The target was the Immunity MXAN-0049 protein domain-containing protein.

Target sequence: MKNTNNMNDFEYYFMQRKGDQAYPMIDILDEDAETVEAELGDPLPRRPVLADYLTGSKDFVTKRIADVMMAMNMEGVRIVPVELSDRKGGYIEDYYCIYVDDNTYEALDKTKSDYEYDEECKLYFINKVVLDKEVLKKIPLSKRLGWRLREEAGTYLYYKTVVDEIKKLEPTGVVFINIEEYQGIY

Starting minibinder sequence: VSLLEIALRILARVSPKLTEAEVRGIVEEVVNKVDRDSTDPKVIVDVLNFAFEHGKILIEKKAAQ

Computed backbone of the complex, before any changes:
Amino acid sequence: MKNTNNMNDFEYYFMQRKGDQAYPMIDILDEDAETVEAELGDPLPRRPVLADYLTGSKDFVTKRIADVMMAMNMEGVRIVPVELSDRKGGYIEDYYCIYVDDNTYEALDKTKSDYEYDEECKLYFINKVVLDKEVLKKIPLSKRLGWRLREEAGTYLYYKTVVDEIKKLEPTGVVFINIEEYQGIY
Amino acid sequence: VSLLEIALRILARVSPKLTEAEVRGIVEEVVNKVDRDSTDPKVIVDVLNFAFEHGKILIEKKAAQ
Repeated sequence: MKNTNNMNDFEYYFMQRKGDQAYPMIDILDEDAETVEAELGDPLPRRPVLADYLTGSKDFVTKRIADVMMAMNMEGVRIVPVELSDRKGGYIEDYYCIYVDDNTYEALDKTKSDYEYDEECKLYFINKVVLDKEVLKKIPLSKRLGWRLREEAGTYLYYKTVVDEIKKLEPTGVVFINIEEYQGIY
Repeated sequence: VSLLEIALRILARVSPKLTEAEVRGIVEEVVNKVDRDSTDPKVIVDVLNFAFEHGKILIEKKAAQ
């Protein structure tokens, strides 16, 4: 694998569901440190297509994506096997749930980003993300291969090198969006 | 401010292709799966992500018709 990162190369992407009614959601039923219990969620497609990336309250990937991520030694990222019910008495193998909770960084550039802070909700509503590169510089690359903004709910960010390796698999069900090129993130 | 109200405000801002009634319907369905009075940030995040995904599916369904 080739690493072309330098001090000024802070290119981060999130995974977005590709629009297809055949891709089911996944509903988490129970979580613990070693496994996640889940089932296919509503609306349940008549013939679900089990894409490499599926969504719900969390991000779910097939083993082949999970293996790539695990091989990259992504510090602070947990990739947890899923016990996934098909709701028909069977189980679907080889899905993993991604957690980046240890890698939560306050890296929103508050002067260049377009946002509103809602005092009642105590949440940022961010219209345009500009990343604070001075904050990110101080974090070892191994700990920002997968991470999230403290200011932003839910969206996990992946460094370009991680995305490039996943893209080599030609994965189904996913689009990779550069966080600084996209607006309307919740 | 309830979890329901938080989710309604956020989803309404980021889902302009959905009516207020559609947003409310999605959020009600999602929050019925959790403690509706929770203020835990992790629960709020999960509810929002789940509501966003339901919203996307509804938009896809409307576009296919």

All structures and binding outcomes here are computer predictions, not measurements.

The first variant carried K33Q/V45L. Binder K33 had formed a salt bridge with target D27, and binder V45 had rested against target A153. Our calculations indicated that the pair strongly disfavored complex formation. No reliable pose emerged, so neither the missing charge nor the bulkier leucine could be singled out. The start remained the best design so far.

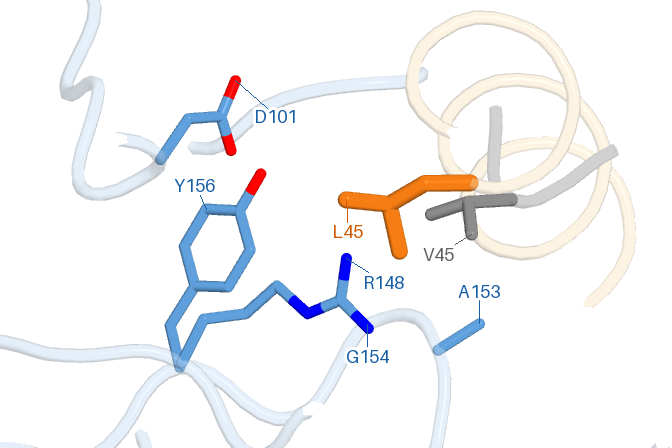
V45L near target R148, A153 and G154, with the old side chain gray, the new one orange and target residues blue. Throughout, dashed lines are the polar contacts of just the one model drawn; the description keeps to bonds found in a majority of the models.

V14S/V45L combined the same leucine with an edit to binder V14, which had touched target Y186. Predicted binding deteriorated sharply, again without a dependable pose, and the edits were dropped. Because both variants shared V45L, crowding near target A153 was a plausible cause, although that edit was never tested alone.

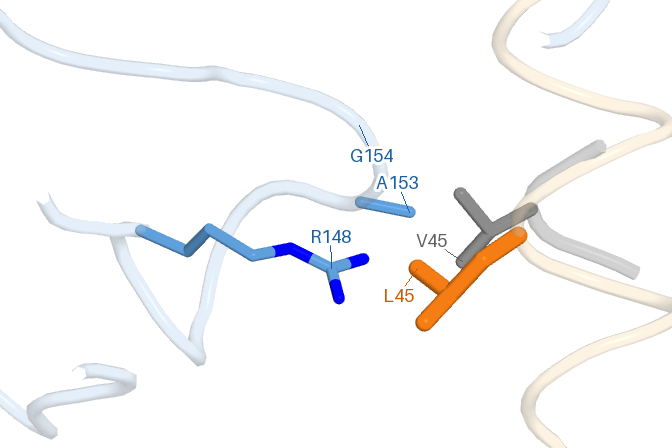
V45L beside target R148, A153 and G154.

F50D replaced a ring on binder helix 3 that had lain across target M25, D27, G56 and S57. The edit was predicted to make the binder bind far better, and this variant became the best design so far. Binder D50 packed only against target S57 and sat near the like charge of target D27, while binder K56 gained contact with target Y186. These contacts did not readily explain so large a gain. Perhaps the ring had been too bulky for this largely polar patch.

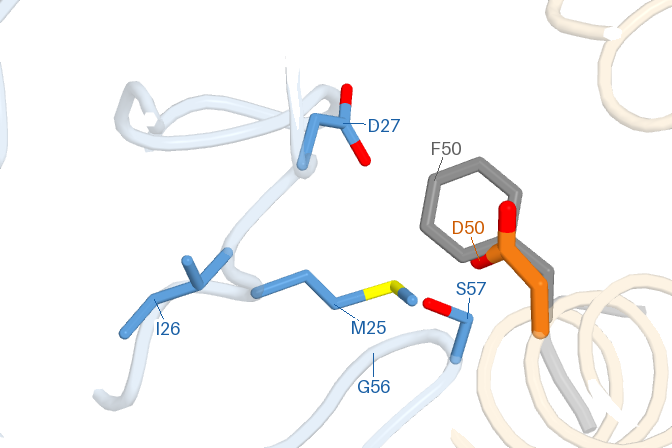
F50D among target M25, D27, G56 and S57.

R9A/K61E was made on this new background. Binder R9, on helix 1, had formed salt bridges with target D118 and E120 and touched C121, whereas binder K61 had only grazed target Q21. The modelled interaction was weakened, and neither edit was kept. Binder E61 packed against target Q21, but the alanine scarcely reached target C121 and F125. Losing the salt bridges was the likeliest cost.

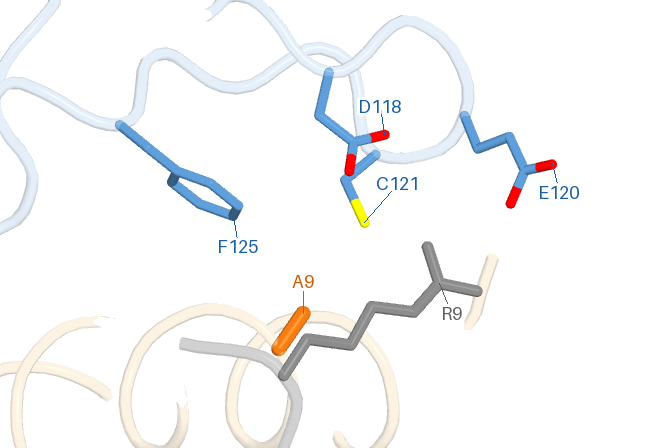
R9A facing target D118, E120, C121 and F125.

I6V/R13S shortened two side chains on binder helix 1. I6 had touched target C121, and R13 had paired with target E116 while lying against F125. With these edits, computed binding went down steeply, and the variant was set aside. No trustworthy pose was obtained, but serine could hardly have replaced the charge or reach of arginine.

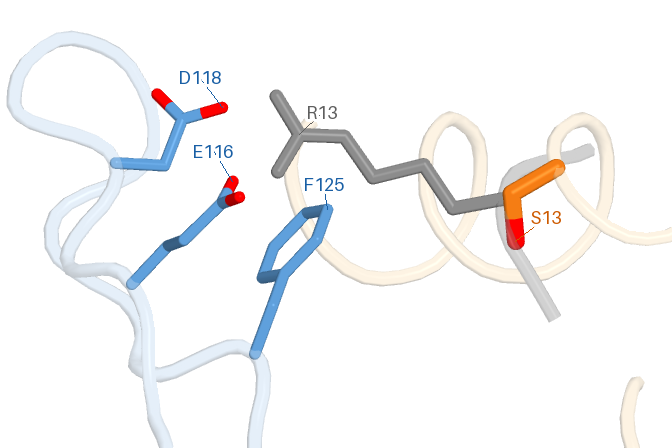
R13S with target E116, D118 and F125, the variant overlaid on the earlier design's pose.

I10V/F52R altered binder I10, which had packed against target L123 and F125, and binder F52, which had no stable contact in this background. The variant showed improved predicted binding, and both edits were carried forward. The valine retained only target F125, and binder L48 lost contact with target A153. However, the arginine formed a salt bridge with target E152 and a hydrogen bond to the target A153 backbone. These polar contacts may have outweighed the lost packing, though the edits were not separated.

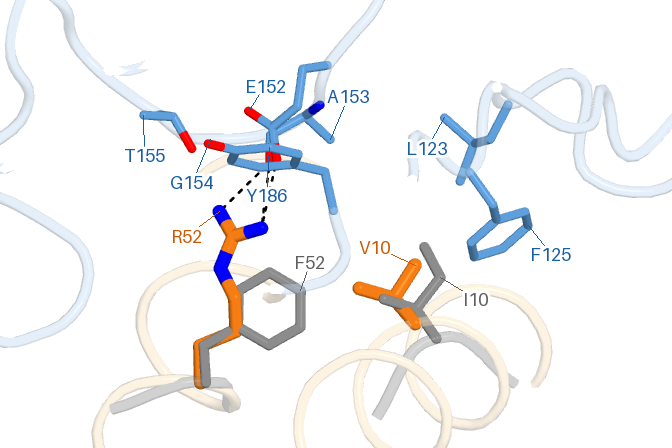
I10V and F52R with target L123, F125, E152 and A153.

K56L/K61Y replaced two lysines on binder helix 3 that had brushed target Q16 and Q21, respectively. Our calculations indicated that complex formation was heavily disfavored, so the lysines stayed. The variant had no reliable pose, and such faint original contacts did not explain the loss.

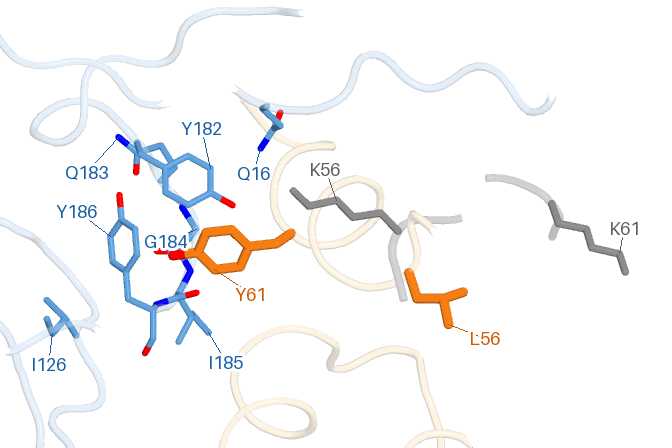
K56L and K61Y overlaid on the earlier design's pose, with target Q16, I126 and Y182 through Y186.

E53L changed a binder glutamate that had packed against target M25 and T55 and hydrogen bonded to the threonine. Predicted binding deteriorated greatly, and the edit was discarded. Leucine still touched both target residues and added G56, but its side chain could not form a hydrogen bond. This suggested that polar pairing mattered more here than extra packing.

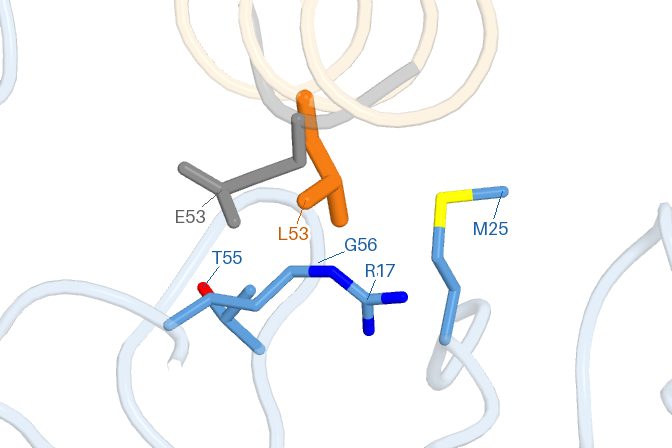
E53L beside target M25, T55 and G56.

V10Y/H54Q edited binder V10, which had touched target F125, and binder H54, which had touched target M25. The pair was predicted to make the binder bind better, giving a new best design so far. The tyrosine spanned target L123, F125 and A153, while the glutamine kept target M25 and hydrogen bonded to the target D42 backbone. Binder I6 and P16 gained packing against target L123 and I185, respectively, and binder V14 formed a backbone hydrogen bond with target Y186, although binder R52 lost its bond to target A153. Fuller hydrophobic coverage and the new hydrogen bonds could both have contributed.

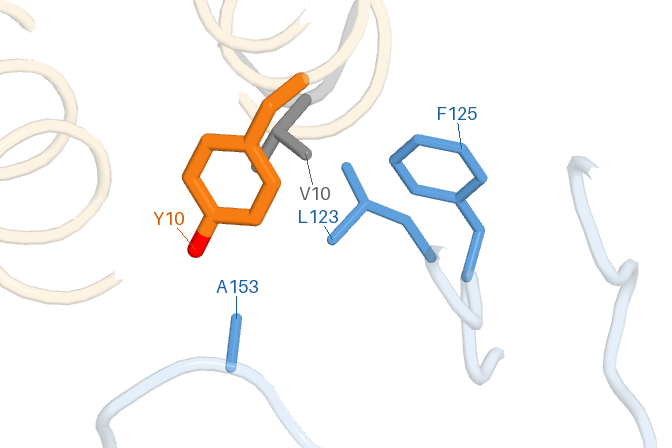
V10Y against target L123, F125 and A153.

I6R/D50E changed binder I6, which had lain against target C121 and L123, and binder D50, which had touched target S57 near D27. The modelled interaction was severely weakened, and the edits were not retained. The binder adopted a different pose, with the arginine hydrogen bonding to target Y182 and the I185 backbone, and the glutamate making no lasting contact. A long, charged side chain may have been incompatible with the hydrophobic site the isoleucine had filled.

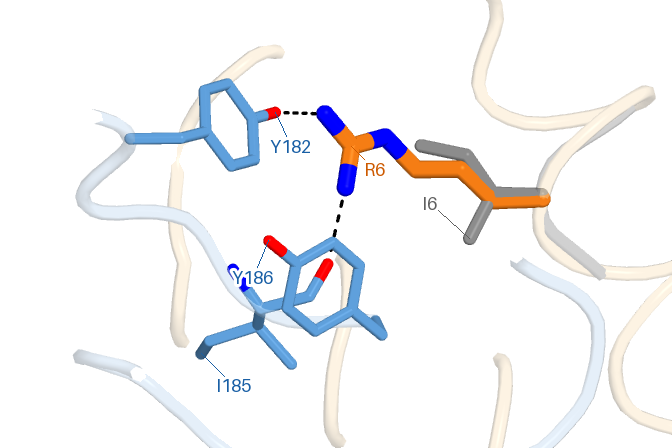
I6R near target Y182, I185 and Y186, with the old binder overlaid on the new pose.

Y10L/D50E paired the same glutamate with replacement of the binder tyrosine that had covered target L123, F125 and A153. Computed binding fell sharply, no dependable pose remained, and the variant was dropped. D50E had now appeared in two large losses, hinting that this position needed a short side chain, although its partner edits could also have been responsible.

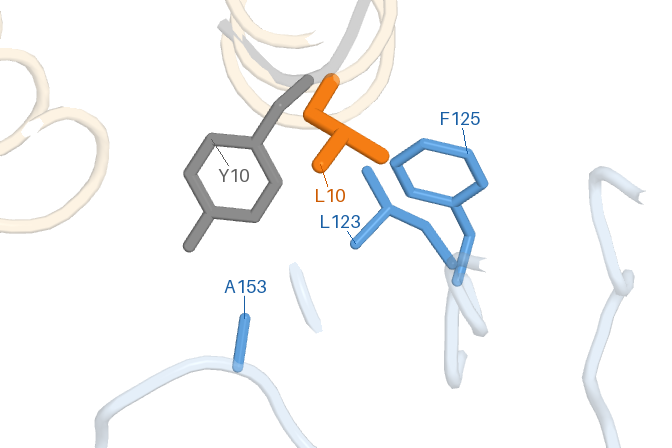
Y10L with target L123, F125 and A153, the variant overlaid on the earlier design's pose.

R52W/Q54W placed two tryptophans on binder helix 3. R52 had by now settled against target Y186, and Q54 had contacted target M25 and the D42 backbone. The variant showed reduced predicted binding and was not kept. Binder W52 packed against target I185 and Y186, and binder W54 against target M25, D42 and P43. Contact with target A153 passed from binder Y10 to V45. The added bulk apparently did not compensate for the lost hydrogen bond or charge.

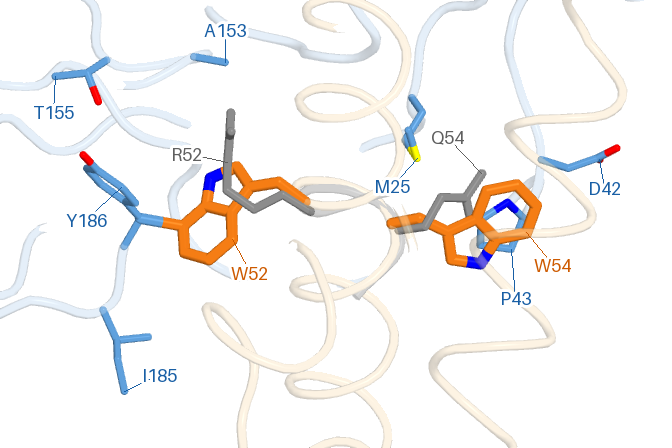
R52W and Q54W with target M25, D42, P43, I185 and Y186.

V45A/I57V trimmed binder V45, which had only skimmed target R148 and G154, and binder I57, which had packed against target R17, M25 and P43. Our calculations indicated that the pair was roughly neutral toward complex formation, so the best design so far stood. The new valine lost target R17, and binder Y10 and E53 also lost some packing. New contacts from binder E60 to target R17 and D20, and from binder A64 to target Q21, may have compensated.

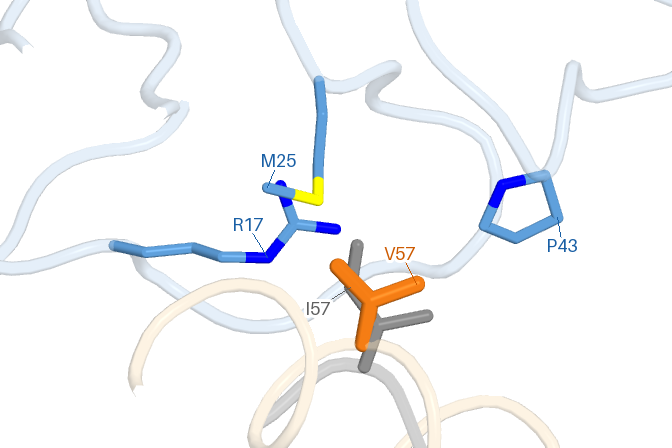
I57V beside target R17, M25 and P43.

I6L/E53H revisited binder I6, which had packed against target C121 and L123, and binder E53, the hydrogen bonding partner of target T55. Predicted binding deteriorated, and both edits were left behind. Leucine kept the same neighbors, whereas histidine bonded to the target G56 backbone instead of T55. Target Y186 lost its bond to binder V14 and its packing with binder K56. These changes may have outweighed new contacts from binder K42 and L48 to target D101 and A153.

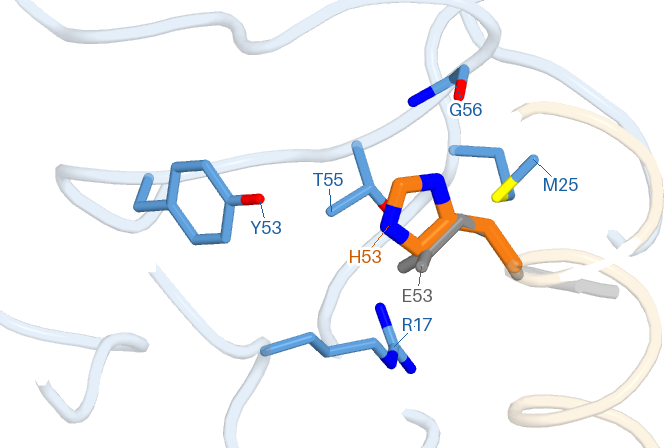
E53H among target M25, T55 and G56.

S15V altered a binder loop residue that had lightly touched target Y186. The binder was predicted to bind about as well as before, and serine was retained. Valine made similarly slight contact, consistent with a position at the margin of the interface.

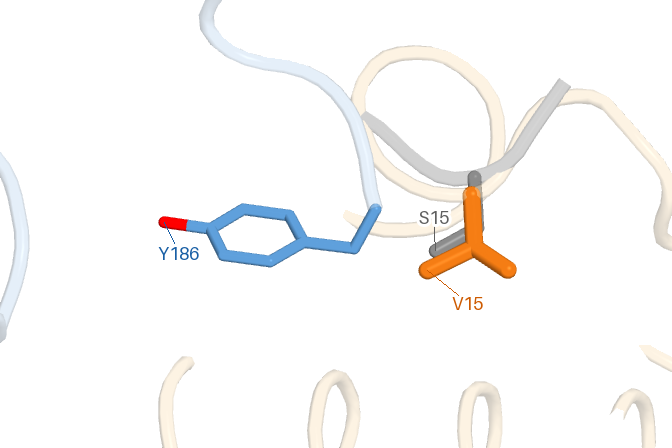
S15V next to target Y186.

I59R/E60K introduced two positive charges on binder helix 3. I59 had grazed target Y186, while E60 had formed a salt bridge with target R17 and rested against G19. The modelled interaction was greatly weakened, and the pair was discarded. The pose changed, and neither new residue held a stable contact. Charge reversal opposite target R17 probably contributed by turning attraction into repulsion.

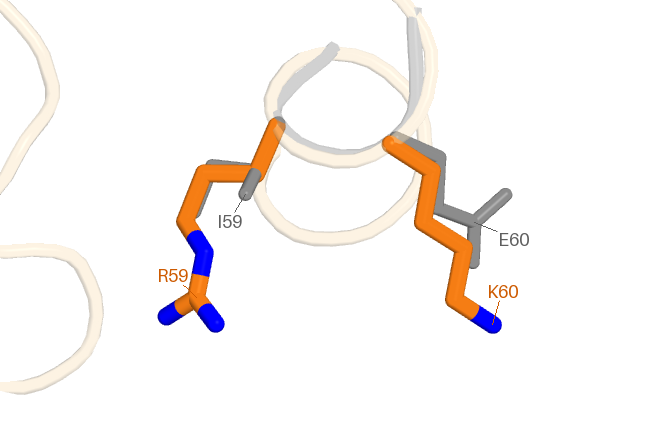
I59R and E60K, with the old binder overlaid on the new pose and no target residue near enough to draw.

N49I/E53V replaced two polar residues on binder helix 3. N49 had hydrogen bonded to the backbone of target S57 and G154, and E53 to target T55. With these edits, computed binding went down, and neither was kept. Both new side chains still packed against the target, and binder R52 regained its salt bridge with target E152, but the hydrogen bonds disappeared, as did packing by binder D50 and K56. Hydrophobic contact again seemed a poor substitute for polar pairing.

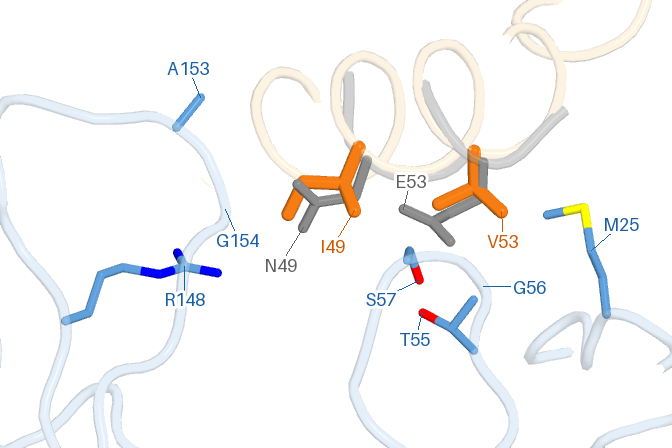
N49I and E53V with target M25, T55, S57, A153 and G154.

The best design overall carried I10Y/F50D/F52R/H54Q and was predicted to bind far better than the start, with a confidently modelled interface.

Final sequence: VSLLEIALRYLARVSPKLTEAEVRGIVEEVVNKVDRDSTDPKVIVDVLNDAREQGKILIEKKAAQ

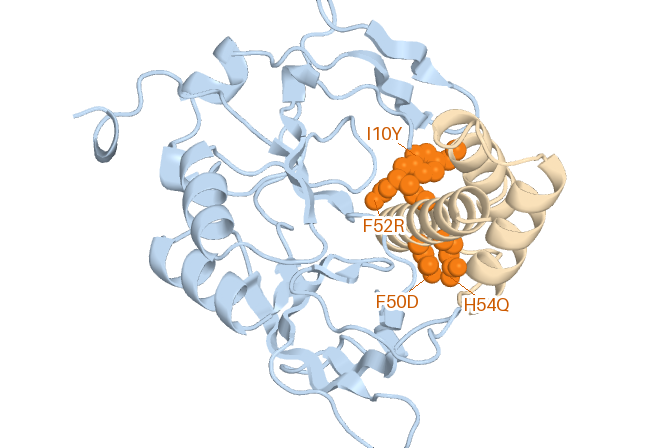
The final complex, with the target pale blue, the binder pale orange and side chains that differ from the start as orange spheres.

The predictions favored a binder that engaged this target mainly through helices 1 and 3. On binder helix 1, they favored a hydrophobic residue at position 6 and tyrosine at 10 over target C121, L123 and F125, with arginines at 9 and 13 facing target E116, D118 and E120. On binder helix 3, they favored aspartate over phenylalanine at 50, hydrogen bonding through N49, E53 and Q54, an aliphatic residue at 57, and glutamate at 60 opposite target R17, with R52 as part of a favorable pair of edits. The evidence was clearest for binder D50 and E53, where single edits isolated the effect. The predictions argued against removing or reversing the charges in salt bridges and against trading hydrogen bonds for hydrophobic bulk, and less certainly against lengthening the binder side chains at 45 and 50.